# Side-chain replacements in a minibinder against the flavin reductase RutF

The target is the NADH-FMN oxidoreductase RutF, of the flavin reductase (DIM6/NTAB) family, from Actinomycetota.

Target sequence: MIRMQQVLTTQQLRQAFGAFPSGVAAICARIDREPVGMAASSFTSVSIEPPLVSVCIQKTSSTWPVLRESKRLGLSVMSQWQDVACRQLASKDGNRFAEIEWDAGPHDSIFVRGSSAWMEVSLYDEVEAGDHLIALLEVHGLDISPHTPPLIFHASKFRKIALTLDEERHTDAEQW

Starting binder sequence: RRMSPEQRERLLAAARAALEEIEARAGPPQGLSADELVAELEEQLDENPEDPEGAAAAFFLDYGQFDTDTIRMLSRVFN

Here is the predicted structure of the unmutated complex.
């Protein structure tokens, strides 16, 4: 018999939510000629027609009020190689995003190079949801890197997916 | 690598200042005070002594505060 916790603390809720593995999305734009961005682990696909994704944004965010005003945002699905790149997003001594390998997109959108996927998005709607907003974002363009494995967030830790034997042999087959 | 005691002190002080500012401006994130959040950061650092930058990044992502300002603060501590 499973014993259910009846008093729900914030810590217990976060532990339970973290049992569900997620990816990491970076949402970025150039605002007043400066790169601005945030990362979130709450990315979800929502709809095909219209093409919508969602990200949950804490209401205390000081960055989202700035980003939401951009006509377009760049959404990057982070790869396992980018746990270092996430750290490097702020490694600018006098350079805005200079140490981060990124590409400029339409309407001041910014994309992180080396990601698993990229989506040019715009704000479609916001839904209040307790201490968060659900930002619904309409997709206007996309690109994918299908062989680039994703960054995983699980149990409050960055993790990597395990390669199958076939995926390992694909790497070794380049030696033929 | 492992944090020096000086880096740890700088990280915790910078994180506390940032979290106190958020609390004052917009209320406690997820209902947690800055003191409670700093305690959680300390626990994350203690649990991951070989990757303190990753532990700090995971903490800020987990609490919805991982943005360019937070990343810049982390960079100043760890470079």
């Amino acid at each position: 018999m499973i014993r259910m916790q009846q008093v729900l603390t914030t810590q217990q809720l976060r532990q339970a939510f973290g049992a569900f593995p997620s990816g990491v999305a970076a949402i970025c734009a150039r605002i007043d000629r400066e790169p601005v961005g945030m990362a979130a682990s709450s990315f979800t696909s929502v709809s095909i027609e219209p093409p919508l994704v969602s990200v949950c944004i804490q209401k205390t965010s000081s960055t989202w009020p700035v980003l939401r005003e951009s006509k377009r945002l760049g959404l990057s699905v982070m790869s396992q190689w980018q746990d270092v790149a996430c750290r490097q997003l702020a490694s600018k001594d006098g350079n805005r995003f200079a140490e981060i390998e990124w590409d400029a997109g339409p309407h001041d959108s910014i994309f992180v190079r080396g990601s698993s996927a990229w989506m040019e998005v715009s704000l479609y709607d916001e839904v209040e949801a307790g201490d968060h907003l659900i930002a619904l974002l309409e997709v206007h363009g996309l690109d994918i890197s299908p062989h680039t494995p994703p960054l995983i967030f699980h149990a409050s830790k960055f993790r990597k997916i395990a390669l199958t034997l076939d995926e390992e042999r694909h790497t070794d087959a380049e030696q033929w | 690598r492992r944090m020096s005691p000086e880096q740890r002190e700088r990280l915790l002080a910078a994180a506390r200042a940032a979290l106190e500012e958020i609390e004052a401006r917009a209320g406690p994130p997820q209902g947690l005070s800055a003191d409670e959040l700093v305690a959680e950061l300390e626990e994350q650092l203690d649990e991951n002594p070989e990757d303190p930058e990753g532990a700090a990044a995971a903490f800020f992502l987990d609490y919805g505060q991982f943005d360019t300002d937070t990343i810049r603060m982390l960079s100043r501590v760890f470079n």

All structures and changes in binding described here are computed predictions, not measurements.

## Helix 4 and the contacts around target R14 and Q58

Trial 1 makes the replacement S75A in binder helix 4. The variant is predicted to bind more tightly than the starting design. Serine rests against target A90, whereas alanine lies against target F97 and forms a backbone hydrogen bond to target N95. A methyl group plausibly suits the aromatic neighbour better than a hydroxyl does. S75A is kept.

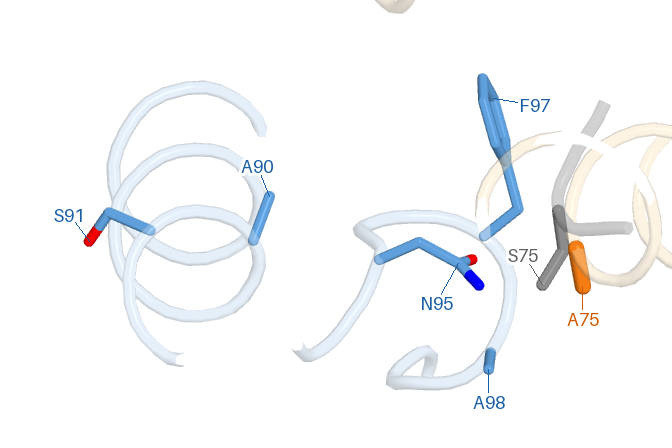
S75A near target A90, N95 and F97, with the old side chain gray, the new one orange and target residues blue. Here and below, any dashes link polar atoms that lie close in one sampled model; some don't hold up in repeat predictions, and the text doesn't count them.

Trial 2, Q30G/Q44F/Y63R, leaves a much weaker predicted binder. Y63, in binder helix 3, packs against target R14 and hydrogen-bonds to it. Arginine puts a second positive charge there, so repulsion is a likely cause. However, binder G30 also loses most contact with target Q58, and binder F44 settles against target S156, so the effects cannot be separated.

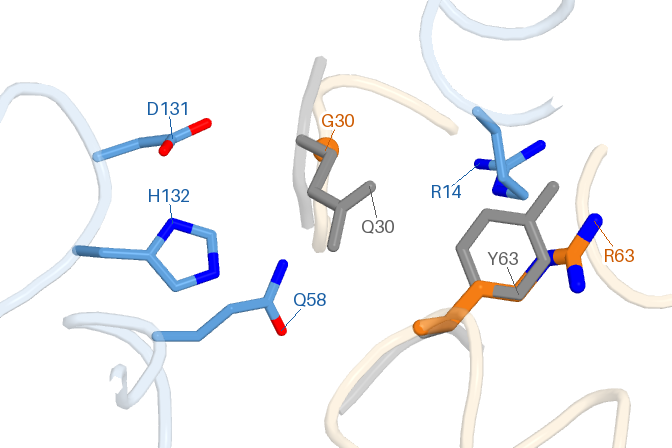
Y63R and Q30G with target R14, Q58, D131 and H132.

In trial 3, modelling places A39E/P52D/T68D below the best design so far. Binder positions 39 and 52 make no steady contact before or after. In helix 4, D68 preserves the backbone pairing with target G37 but loses threonine's packing against target G37 and W102, and the binder shifts. A carboxylate may suit this largely nonpolar patch poorly.

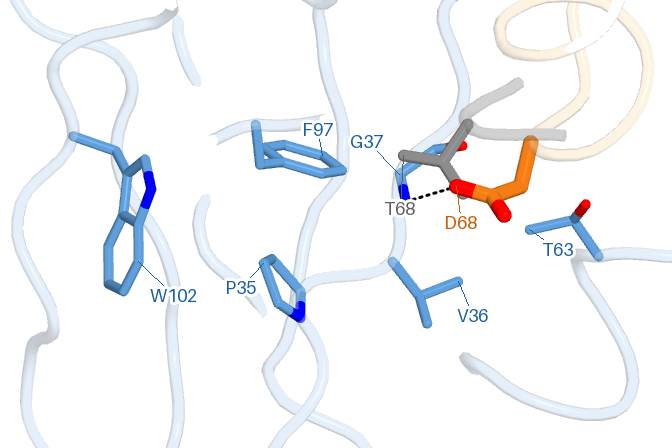
T68D with target V36, G37, T63 and W102.

Trial 4 introduces P29V; predicted affinity decreases. Either residue in this binder loop only grazes target Q58 and T60, but contacts disappear elsewhere, including binder L32 with target T10 and binder A75 with target F97. Proline's rigid ring may help position the chain in this version of the binder.

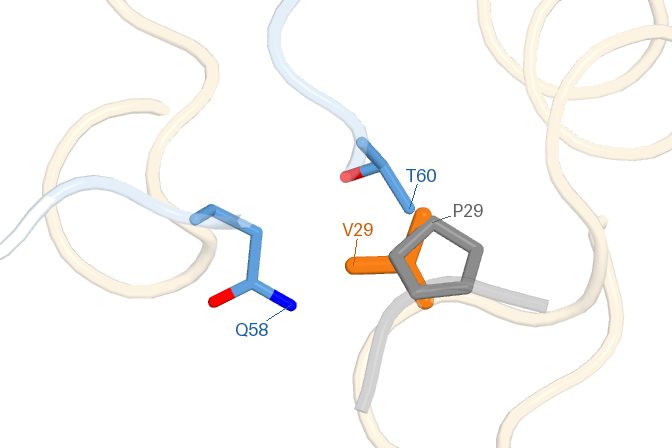
P29V beside target Q58 and T60.

## The rim near target T60 and K157

Trial 5 tests I22T/Q44R, and the predicted complex is tighter than that of the best design so far. In binder helix 1, threonine meets target T60 as isoleucine did, while position 44 in helix 2 still only brushes target S156. Elsewhere, binder Q30 gains contacts with target T10 and H132, and binder D62 with target R14, although other packing is lost. The local contacts do not explain the gain. Both replacements are kept.

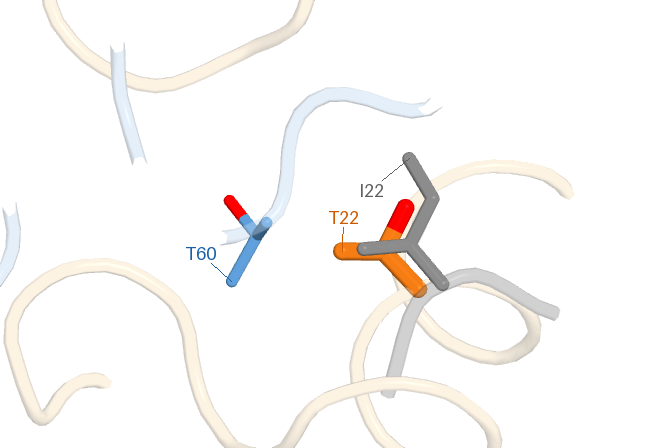
I22T beside target T60.

Trial 6, E43R/N48D/I71S, yields a stronger predicted binder. In a binder loop, N48 scarcely reaches target K157, but negatively charged aspartate forms a salt bridge with it. Binder position 43 has no steady contact either way, and binder S71 trades isoleucine's packing against target L89 for a faint touch on target C86. The salt bridge is the likeliest contributor, though it is not tested alone. All three replacements are carried forward.

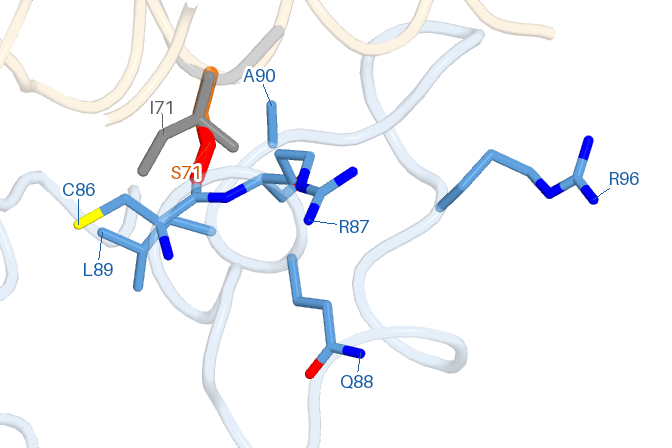
I71S with target C86, R87, L89 and A90.

## Helix 3 and the binder's loops

In trial 7, modelling puts D67L/R72K/L74I far below the best design so far. Binder D67, in the loop before helix 4, lies against target M38 and hydrogen-bonds to target T63. Leucine's side chain cannot form that bond and hardly meets M38, and the binder shifts. Binder positions 72 and 74 have little or no contact, which points to D67L as the probable cause.

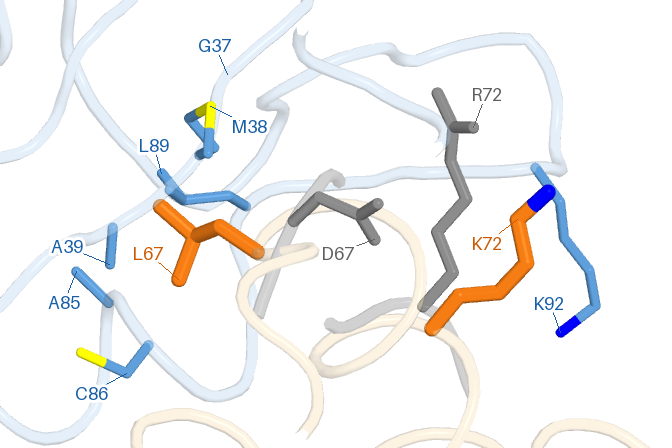
D67L and R72K with target G37, M38, A39 and L89.

Trial 8 introduces D62Q/G64N; computed affinity falls. Binder D62, in helix 3, contacts target R14 and F153 and hydrogen-bonds to target S156. Glutamine retains these contacts but lacks the charge. Binder N64 loses glycine's backbone hydrogen bond to target Q58, which now bonds to binder Q62. Either the lost charge or the loss of glycine's backbone freedom could be responsible.

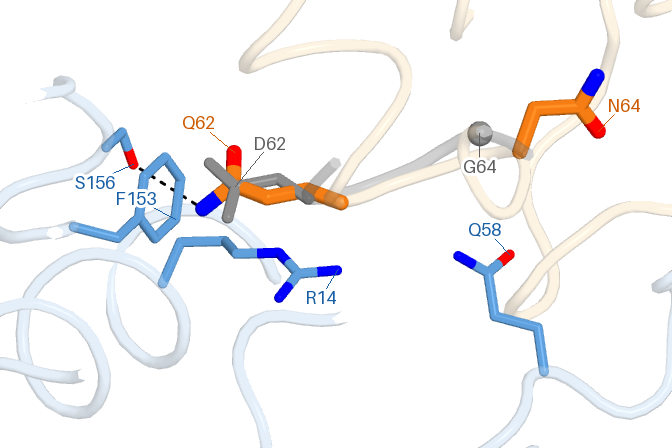
D62Q and G64N with target R14, Q58, F153 and S156.

Trial 9 tests A58E/D62P/D67N, and the variant is predicted to bind far less tightly. It cannot be placed reliably on the target, so its new contacts are unknown. Chemistry suggests several liabilities: glutamate brings charge where binder A58 meets target F153, proline tends to disrupt a helix, and binder positions 62 and 67 both lose their carboxylates.

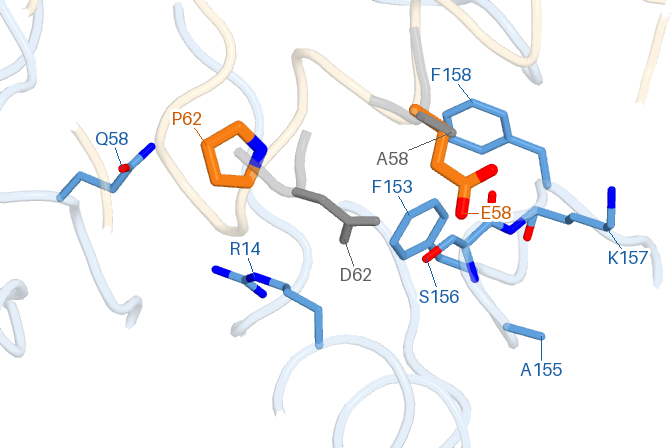
D62P and A58E laid onto the earlier design's pose, with target R14, F153, S156 and F158.

Trial 10, P29V/R44H, leaves a binder predicted to be about equally good, and it is not adopted. Binder V29 now packs against target T60, while binder H44, like arginine, only skims target S156. P29V alone was unfavorable in trial 4, so its effect appears to depend on the surrounding sequence.

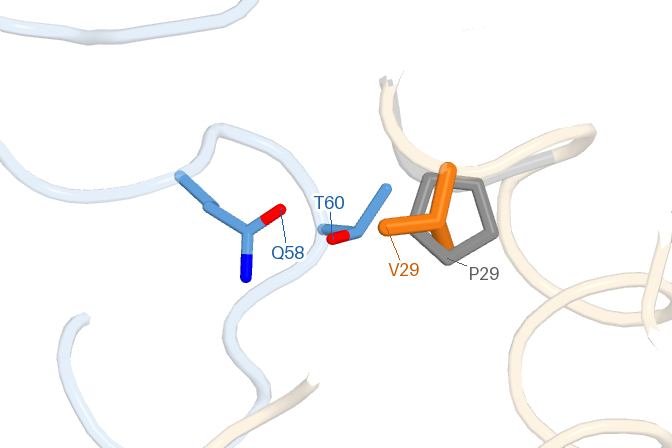
P29V with target Q58 and T60.

In trial 11, modelling ranks D62I/F66L below the best design so far. Binder I62 still touches target R14 and F153, but loses both the charge and the hydrogen bond to target S156. Binder L66 retains the loop's backbone pairing with target A39, while its side chain exchanges target C86 for A85. The salt bridge from binder D48 also disappears. Either replacement could contribute.

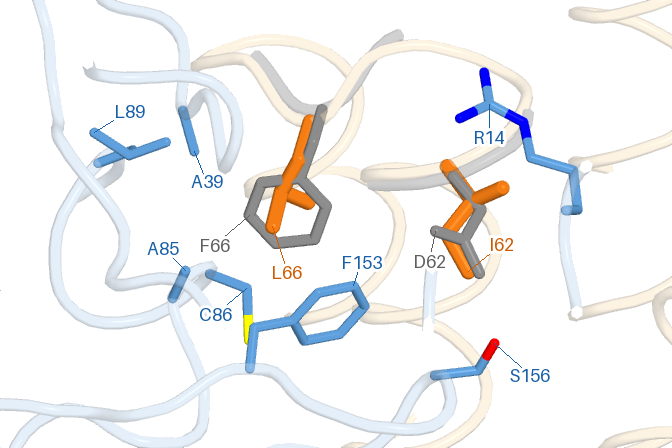
D62I and F66L with target R14, A39, C86, F153 and S156.

Trial 12 introduces D62N alone; predicted affinity drops sharply. Asparagine has nearly the shape of aspartate and keeps the same local contacts, although binder Q30 loses target H132 and binder D48 loses target K157. The inference is that negative charge near target R14 matters, which fits the setback in every variant that neutralizes position 62. The contacts do not explain why this variant fares worse than those of trials 8 and 11.

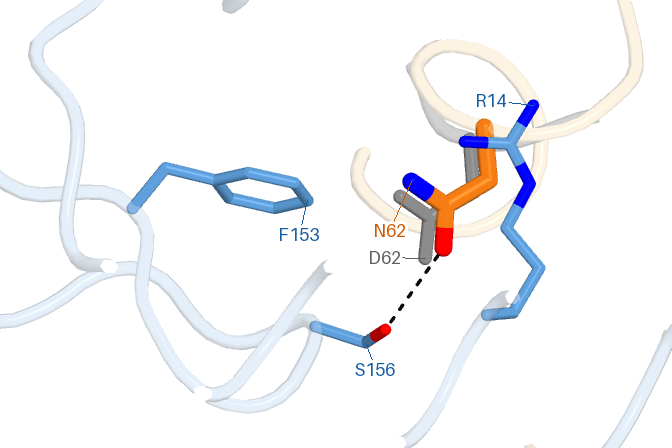
D62N with target R14, F153 and S156.

## The sites around binder Q30 and F66

Trial 13 tests Q30N/R76I, and the modelled complex is much less tight than that of the best design so far. Binder Q30 hydrogen-bonds to target T10, R14 and Q58 and packs against target Q58 and H132. Asparagine, one methylene shorter, keeps the bonds and adds one to target D131, but loses the packing. Binder position 76 has no steady contact either way, so the shorter reach at position 30 is the likelier explanation.

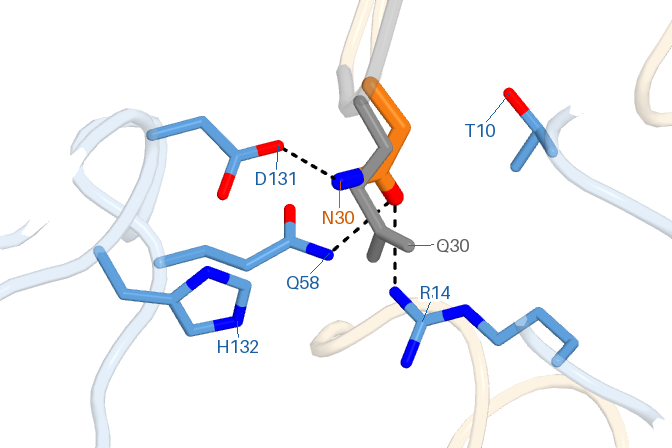
Q30N with target T10, R14, Q58, D131 and H132.

Trial 14, D62Q/F66Q/T68D, gives a binder expected to be far weaker. Binder F66 and T68 pair their backbones with target A39 and G37, along a strand. Both pairings vanish as the binder shifts: Q66 bonds to target S62 instead, and D68 has no steady partner. Polar replacements probably unseat this segment, compounding the loss of charge at binder position 62.

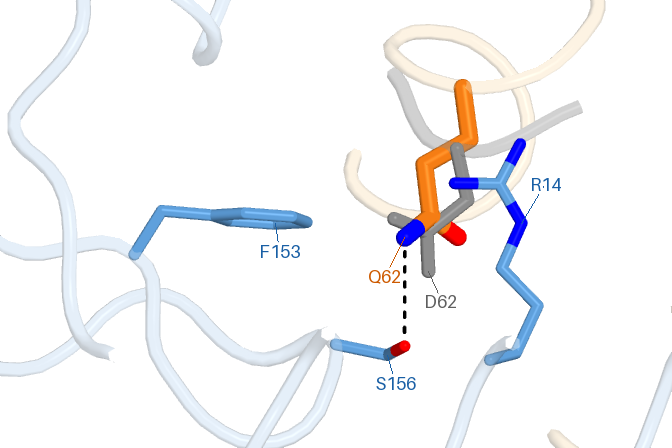
D62Q with target R14, F153 and S156.

In trial 15, modelling places E53D/F66L below the best design so far. E53, in binder helix 3, forms a salt bridge with target R87. Aspartate has the same charge but apparently too little reach, and lies against target K92 instead. Binder L66 holds on to target A39 but again loses target C86. Either loss could account for the result.

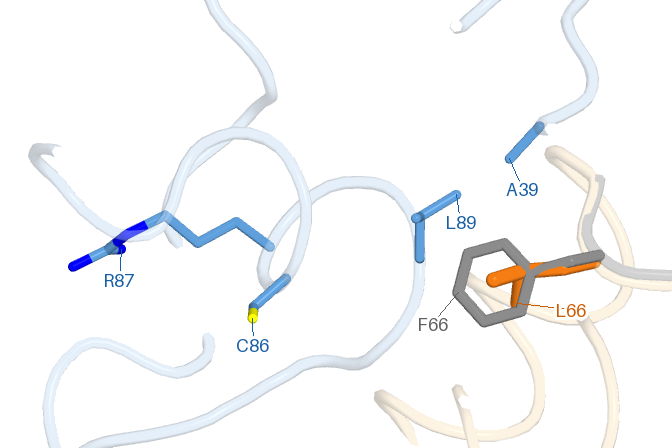
F66L with target A39, C86, R87 and L89.

Trial 16 introduces Q30H/R44Q; computed affinity decreases. Binder H30 hydrogen-bonds to target R14, Q58 and D131, but gives up the backbone bond to target T10 and the packing against target H132. Binder Q44 loses only a marginal touch on target S156. As in trial 13, a new bond to D131 does not seem to make up for glutamine's fit.

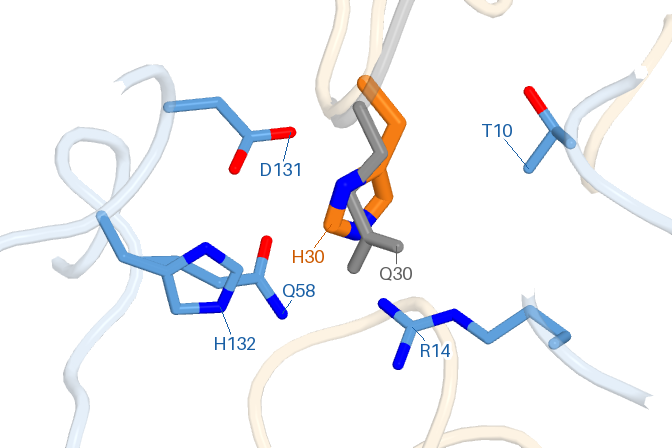
Q30H with target T10, R14, Q58, D131 and H132.

## The whole interface

The best design overall comes from trial 6. It carries I22T/E43R/Q44R/N48D/I71S/S75A, has a confidently modelled interface, and is predicted to bind far better than the starting design.

Final sequence: RRMSPEQRERLLAAARAALEETEARAGPPQGLSADELVAELERRLDEDPEDPEGAAAAFFLDYGQFDTDTSRMLARVFN

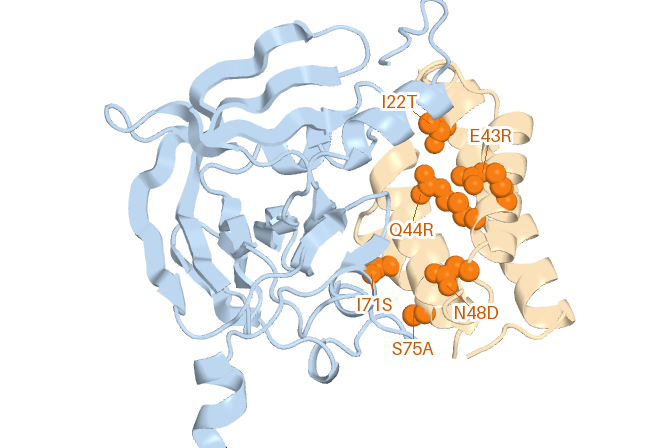
The final complex, with the target pale blue, the binder pale orange and side chains that differ from the start as orange spheres.

The predictions favor an interface centred on binder helix 3 and the following loop. Nonpolar A57, A58 and L61 cover target F153 and F158, although none is varied alone. Around target R14, the preferred binder residues are a negatively charged aspartate at 62, tyrosine at 63, and glutamine at 30, which both hydrogen-bonds and packs. Binder G64 offers its backbone to target Q58. Along target G37 to A39, the favored binder segment has aromatic F66, hydrogen-bonding D67 and uncharged T68.

At the edges, the predictions favor alanine over serine at binder position 75, and acidic side chains that reach the target's positive charges: D48 for target K157 and E53 for target R87. They disfavor neutralizing binder D62. On the less direct evidence of combined replacements, they also disfavor a positive charge beside target R14, shorter side chains at binder positions 30 and 53, and changes at binder positions 66 to 68 that loosen the fit against the target strand.